The site on this flavin reductase family protein from Hyphomicrobiales posed a mixed chemical problem. Nonpolar side chains lay among acidic and basic ones, many on loops, so a binder had to cover hydrophobic surface while accommodating charges of both signs. All structures and binding outcomes here came from computational prediction, and none was measured experimentally.

Target sequence: MPAASPALSSVPVAFDDAPLRAAMAEMPSAVTVITGWNTDGSPAGSTLSAVSSLSLDPPLMLACFHRDSRTLGALGVGRGFLIHVLAAGQDDLAAVFAGKGDKFAQVAWEKGLLGMPQLPGCQTVIACEVAAHLPGGDHVIVTGAVRDISHDAVRGVMLYHRRAFHALPQPREA

Starting minibinder, the first working design: MTQEEIDKKAGPNALTFEQKLERINRLLAKAGRPPLTEEQKAKVRDINDIAVESPGSSFVFWDRAEALVNQ

Predicted structure:
């Protein structure tokens, strides 16, 4: 009987979607935390990178949630939510909302725009009302009708790139 | 929204967690490797629970699952 090949178990497995995942990771993106209210009145929130402006007329944002996201459960049509564009240096805030556990017990927050749970110190906060849900494969595309904004133009922002958080400093003088 | 409502919005072809495990096991078999152990399946569930709340949610689960099977 032939001996088991010793090289077989030592060869790394490469999943066939690895090239696409690498390409996706090369796209730099914003780091956001989206918050809203669960139906039981508790706050909900998660860190997202798949967020974009969508339209000016009417004013819409889009955000793509994994179908298993618990925050997505709070985002029925007509419900309010906030998009927080995280400022440079808010890595800990991003990590809390990308993790497990009692997220809102770990951070400062208060009721803010639209009466939604609002996180302090962010570069931009965009207050939305859910307009629609669209299919996005293993994600749901949520569109949000923009209702209010808060913006601190002097802060730098965070980026997500190559599976890591990066800080963009304030723009240098022109 | 309920999970049933969410599933209708996402569409019919998205993998459930159990189907993700089945896909990993098919990839392992194609590479001549044994299927996930029960301990590994538990680690994959923890990975999934975090990934769905994370930036890069479209690829982070698969990154971490691939790394796990190559430990």
């Amino acid at each position: 009987m032939p001996a088991a090949s010793p090289a077989l178990s030592s060869v790394p497995v490469a999943f066939d979607d690895a090239p696409l995942r690498a390409a996706m990771a090369e796209m730099p993106s914003a780091v956001t935390v989206i918050t809203g209210w669960n139906t039981d009145g508790s706050p909900a929130g998660s860190t997202l990178s798949a967020v974009s402006s969508l339209s000016l007329d009417p004013p819409l944002m889009l955000a793509c949630f994994h179908r298993d996201s618990r925050t997505l459960g709070a985002l029925g049509v007509g419900r309010g939510f906030l998009i927080h564009v995280l400022a440079a240096g808010q890595d800990d805030l991003a990590a809390v909302f990308a993790g497990k556990g009692d997220k809102f017990a770990q951070v400062a927050w208060e009721k803010g725009l639209l009466g939604m749970p609002q996180l302090p110190g962010c570069q931009t906060v965009i207050a939305c009302e859910v307009a629609a849900h669209l299919p996005g494969g293993d994600h749901v595309i949520v569109t949000g009708a923009v209702r209010d904004i808060s913006h601190d133009a002097v802060r730098g922002v965070m980026l997500y790139h190559r599976r890591a958080f990066h800080a963009l400093p304030q723009p240098r003088e022109a | 929204m309920t999970q049933e409502e969410i599933d209708k919005k996402a569409g019919p072809n998205a993998l459930t967690f159990e189907q993700k495990l089945e896909r990993i096991n098919r990839l392992l078999a194609k590479a001549g490797r044994p299927p996930l152990t029960e301990e590994q399946k538990a680690k994959v569930r923890d990975i999934n629970d975090i990934a769905v709340e994370s930036p890069g949610s479209s690829f982070v689960f698969w990154d971490r699952a691939e790394a796990l099977v190559n430990q």

The first design changed binder Glu53 to Asp and Phe59 to Tyr. Glu53 had contacted target Ser46, Thr47, Ser69, Arg70 and Lys103, while Phe59 lay against target Arg21, Met24, Ala25 and Tyr160. In a word, predicted binding was better, and both mutations were retained. Asp53 added a hydrogen bond to Ser46 and a salt bridge to Arg70, whereas Tyr59 lost Tyr160. The shorter carboxylate may have fitted this polar, basic pocket more closely.

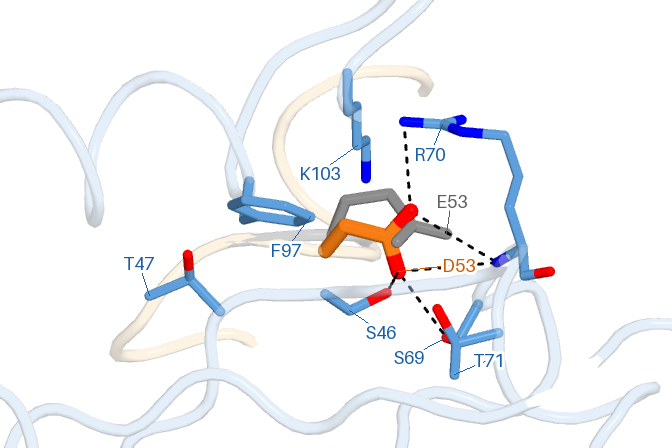
Glu53 to Asp near target Ser46, Arg70 and Lys103, with the old side chain gray, the new one orange and target residues blue. The close-ups each come from a single predicted structure, whose polar contacts are dashed; the text follows the consensus of the predictions, so the two can differ.

The next design changed Met1 to Phe, Ser54 to Glu, Arg64 to Ala and Gln71 to Ser. Only Met1 had made substantial contact, with target Leu72, Gly73, Gly76 and His133. Built from the working design, this variant was predicted to be much the weaker binder and was discarded. Phe1 found no stable partner, suggesting that a rigid ring could not replace the flexible methionine.

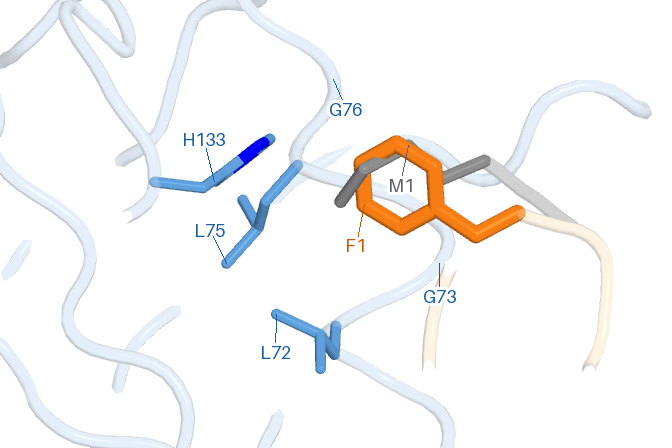
Met1 to Phe near target Leu72, Gly73 and His133.

Leu28 to Gln was then paired with Glu66 to Asn. Leu28 had grazed target Val13; Glu66 had bridged to target Arg21 and hydrogen-bonded to the Phe15 backbone. The prediction read as a probable loss in affinity, and neither was kept. Gln28 made no steady contact, and Asn66 only brushed Arg21, presumably lacking the charge and reach of glutamate.

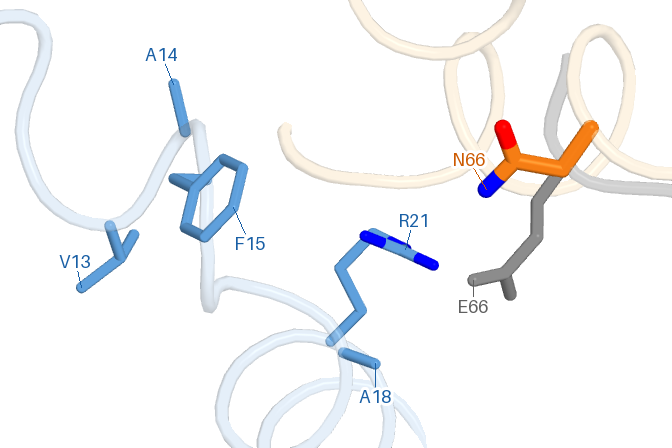
Glu66 to Asn near target Phe15 and Arg21.

Another design combined Lys9 to Phe, Ala10 to Met, Arg23 to Glu and Tyr59 to Phe. On the target, Lys9 had touched His133 and Val140, Ala10 Arg67, Arg23 both Asp16 and Asp17, and Tyr59 the Arg21 helix. Modelled binding strength seemed far below that of the working design, which stood. Phe9 reached Leu134 and Pro135, Met10 added Asp138 and Phe59 regained Tyr160, but Glu23 lost both salt bridges and binder Met1 shed contacts. Placing an acid near two aspartates was a plausible cause.

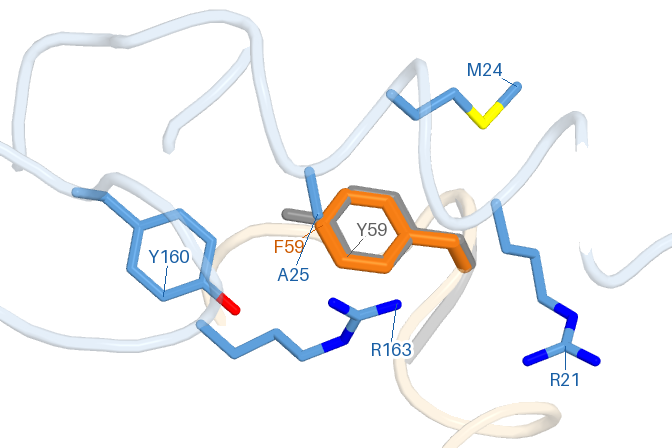
Tyr59 to Phe near target Arg21, Met24 and Tyr160.

Ser57 to Gln and Glu66 to Tyr replaced residues bonded to target His139 and to target Phe15 and Arg21, respectively. It appeared that the pair left predicted affinity much lower, and it was dropped. Gln57 merely rested against His139. Tyr66 hydrogen-bonded to target Asp17, which probably could not compensate for the missing salt bridge and backbone bond.

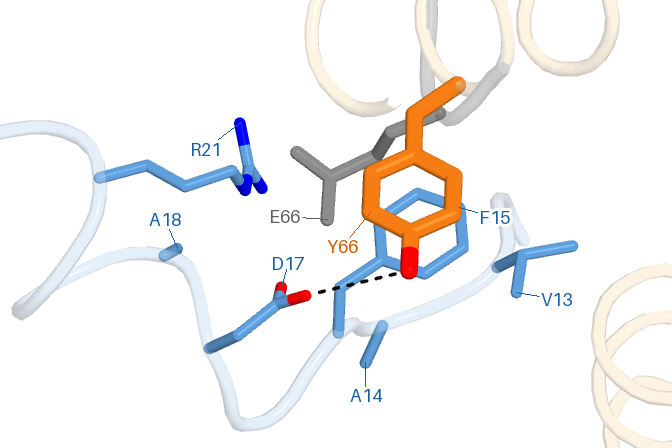
Glu66 to Tyr near target Phe15, Asp17 and Arg21.

Ala14 to Leu was tested with Asp63 to Thr. Ala14 had sat against target Arg67 and Asp138, and Asp63 had paired with target Arg21 and Arg163. Carrying these mutations, the binder was predicted to bind far worse than the working design and was set aside. No reliable pose emerged, so crowding by leucine and loss of the acid remained conjectures.

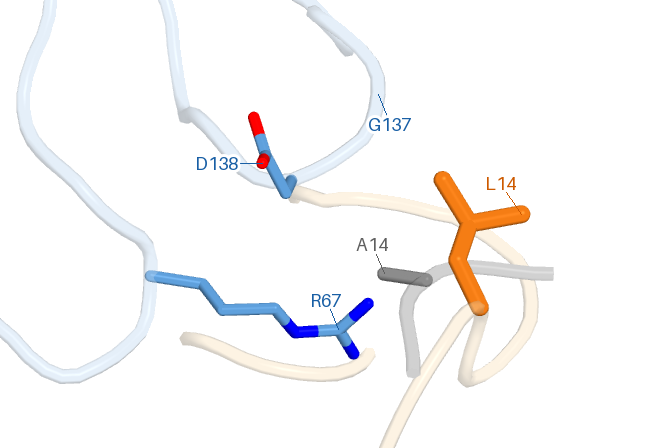
Ala14 to Leu near target Arg67 and Asp138.

The following design introduced Asp7 to Tyr, Lys9 to Pro, Pro55 to Met and Gly56 to Met. Asp7 had paired with target Arg67 and Lys9 with His133; Pro55 had nestled against target Thr47, Tyr160 and Phe165, with Gly56 bonded to Ser49. Predicted binding was, in short, far worse, and all were rejected. Met56 took over the site of Pro55, Met55 moved to target His66, Tyr7 met Pro135 instead of Arg67, and Pro9 lost contact. The loop had apparently shifted, and proline may also have disturbed the first helix.

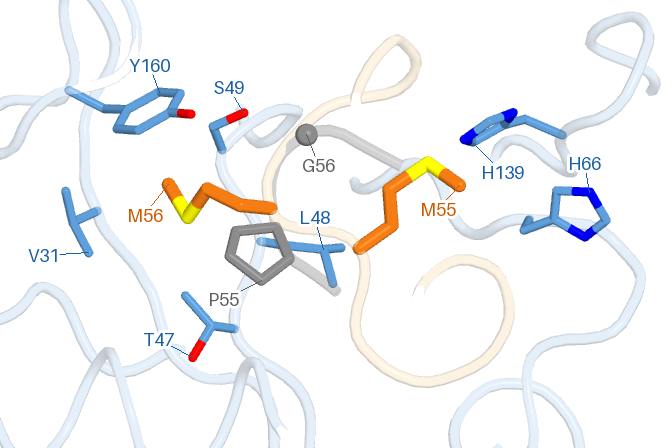
Pro55 to Met and Gly56 to Met near target Thr47, His66 and Tyr160, with the old binder superposed on the new pose.

Lys9 to Leu and Leu27 to Tyr altered residues touching target His133 and Val140, and target Phe15, respectively. This variant was the stronger predicted binder and became the working design. Leu9 gave up a hydrogen bond but covered His133, Leu134, Pro135 and Val140, while Tyr27 kept Phe15 and bonded to the target Asp16 backbone. Leucine probably suited this largely nonpolar patch, perhaps because, unlike phenylalanine, it retained Val140.

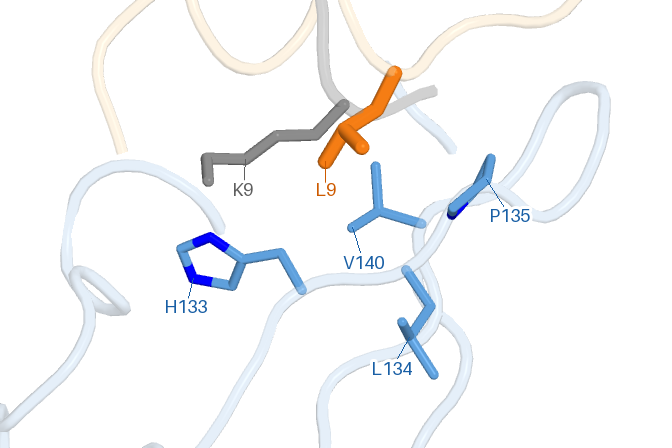
Lys9 to Leu near target His133, Leu134, Pro135 and Val140.

Asp49 to Asn was combined with Val52 to Glu. Asp49 had contacted target Arg70 and Lys100, and Val52 target His66, Asp68 and Ser69. The model indicated a probable loss in affinity, so neither was adopted. Glu52 bridged to Lys100 but lay near the like-charged Asp68. Binder Asp46 lost Lys100, and Asn49 and Asp53 lost Arg70, suggesting that the new acid upset an existing network.

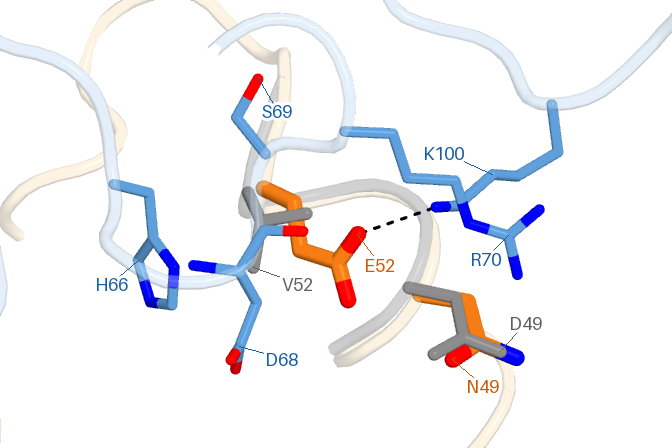
Val52 to Glu and Asp49 to Asn near target Asp68, Arg70 and Lys100.

A further design carried Ala14 to Ser, Lys20 to Phe, Leu28 to Lys and Asn70 to Asp. Ala14 had adjoined target Arg67 and Asp138, Lys20 and Leu28 had made marginal contacts, and Asn70 had held target Pro12 and Val13. Computed binding strength seemed far lower, leaving the working design unchanged. Ser14 hydrogen-bonded to Arg67, but the other three made no steady contact. Unlike asparagine, aspartate cannot donate a side-chain hydrogen bond, which may have loosened the Val13 loop.

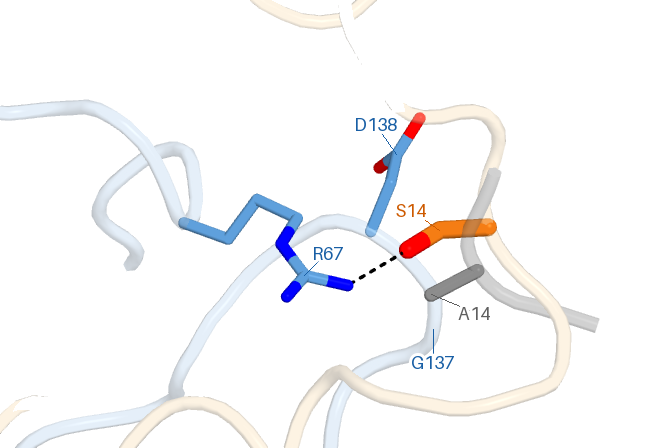
Ala14 to Ser near target Arg67 and Asp138.

Glu66 to Tyr was next paired with Ser54 to Ile, removing the acid beside target Phe15 and Arg21 and a serine that skimmed target Thr47 and Ala98. These appeared to leave predicted affinity much lower and were discarded. Ile54 leaned on Ala98 and Tyr66 on Arg21, while binder Ile24 and Tyr27 lost Phe15. Glu66 may therefore have positioned that ring for other binder residues.

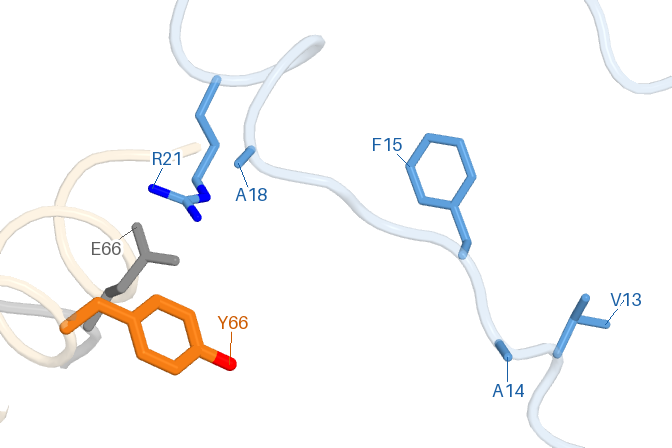
Glu66 to Tyr near target Phe15 and Arg21.

Ile6 to Asp, Leu28 to Phe, Ile50 to Trp and Glu66 to Met were made together. On the target, Ile6 had touched Arg67 and Leu72, Leu28 Val13 (lightly), Ile50 Lys100, and Glu66 Phe15 and Arg21. Carrying all four, the binder was expected to bind far worse and was abandoned. It could not be placed with confidence, so contacts offered no explanation.

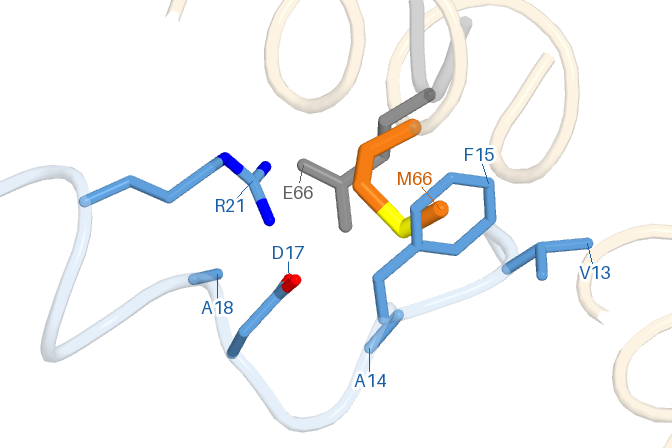
Glu66 to Met near target Phe15 and Arg21, superposed on the earlier design's pose.

The next design comprised Gln3 to Arg, Asn25 to Asp, Asn48 to Tyr and Trp62 to Met. Gln3 and Asn25 had lacked steady contacts, Asn48 had grazed target Asp68, and Trp62 had covered target Phe15 and Arg21. In a word, predicted binding was better, and all were carried forward. Arg3 bridged to Asp68 and bonded to the backbone of target Arg67, despite their like charges. Tyr48 lay against target His66 and hydrogen-bonded to Asp68, Met62 kept both partners, and Asp25 remained free. Engaging Asp68 twice plausibly contributed.

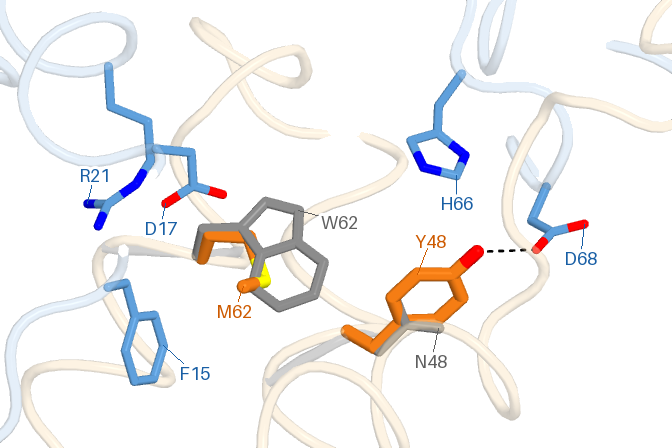
Trp62 to Met and Asn48 to Tyr near target Phe15, Arg21, His66 and Asp68.

Lys20 to Thr, Asp46 to His, Pro55 to His and Glu66 to Gly followed. Lys20, Asp46 and Glu66 had bridged to target Asp138, Lys100 and Arg21, respectively, and Pro55 had occupied the Tyr160 site. The prediction pointed to a large loss in affinity, and the working design stood. No dependable pose was obtained, although removing those salt bridges was a likely factor.

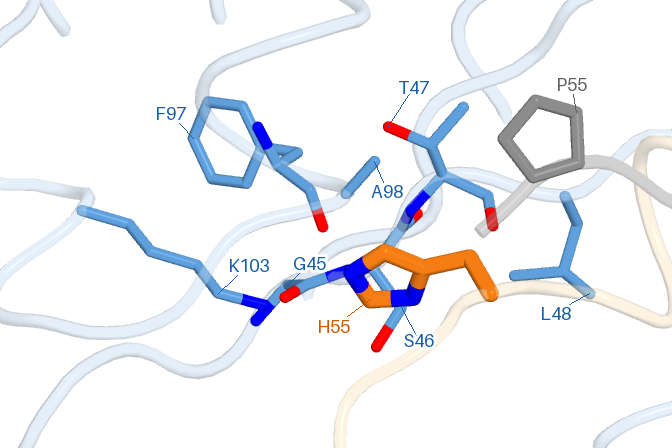
Pro55 to His near target Thr47, Phe97 and Ala98, superposed on the earlier design's pose.

Arg3 to Lys and Ser54 to Arg replaced residues bonded to target Arg67 and Asp68, and to the target Ala98 backbone. Predicted binding strength seemed lower, and neither was retained. Lys3 made no steady contact, and Arg54 touched Ala98 without the hydrogen bond. Charge alone apparently could not substitute for the branched hydrogen-bonding group of Arg3.

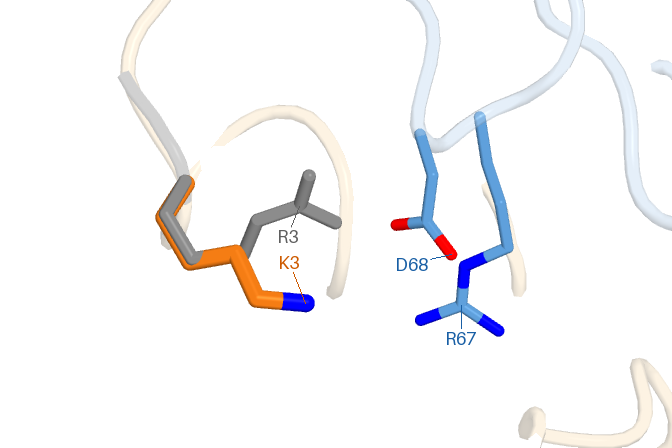
Arg3 to Lys near target Arg67 and Asp68.

The best design overall, predicted to bind far better than the start, carried Arg3, Leu9, Asp25, Tyr27, Tyr48, Asp53, Tyr59 and Met62.

Final sequence: MTREEIDKLAGPNALTFEQKLERIDRYLAKAGRPPLTEEQKAKVRDIYDIAVDSPGSSYVFMDRAEALVNQ

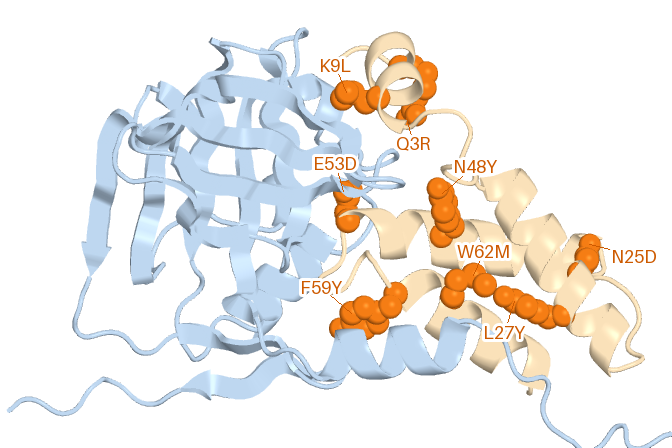
The final complex, with the target pale blue, the binder pale orange and side chains differing from the start as orange spheres.

Because mutations were always grouped, individual roles remained inferences. The predictions favored binder acids facing the target's bases: Asp53 at Arg70 and Lys103, Asp46 at Lys100, and Asp63 and Glu66 at Arg21. Target acids were best met by binder Arg3 and Tyr48 at Asp68, and Arg23 at Asp17. Nonpolar patches suited binder Met1 and Leu9 around target His133 and Val140, and Tyr27 and Met62 at target Phe15. Compact residues were favored at binder position 14 and from 54 to 57, including Pro55 against target Tyr160. The predictions argued against enlarging that loop, replacing Glu66, or placing acids at binder positions 23, 52 and 70.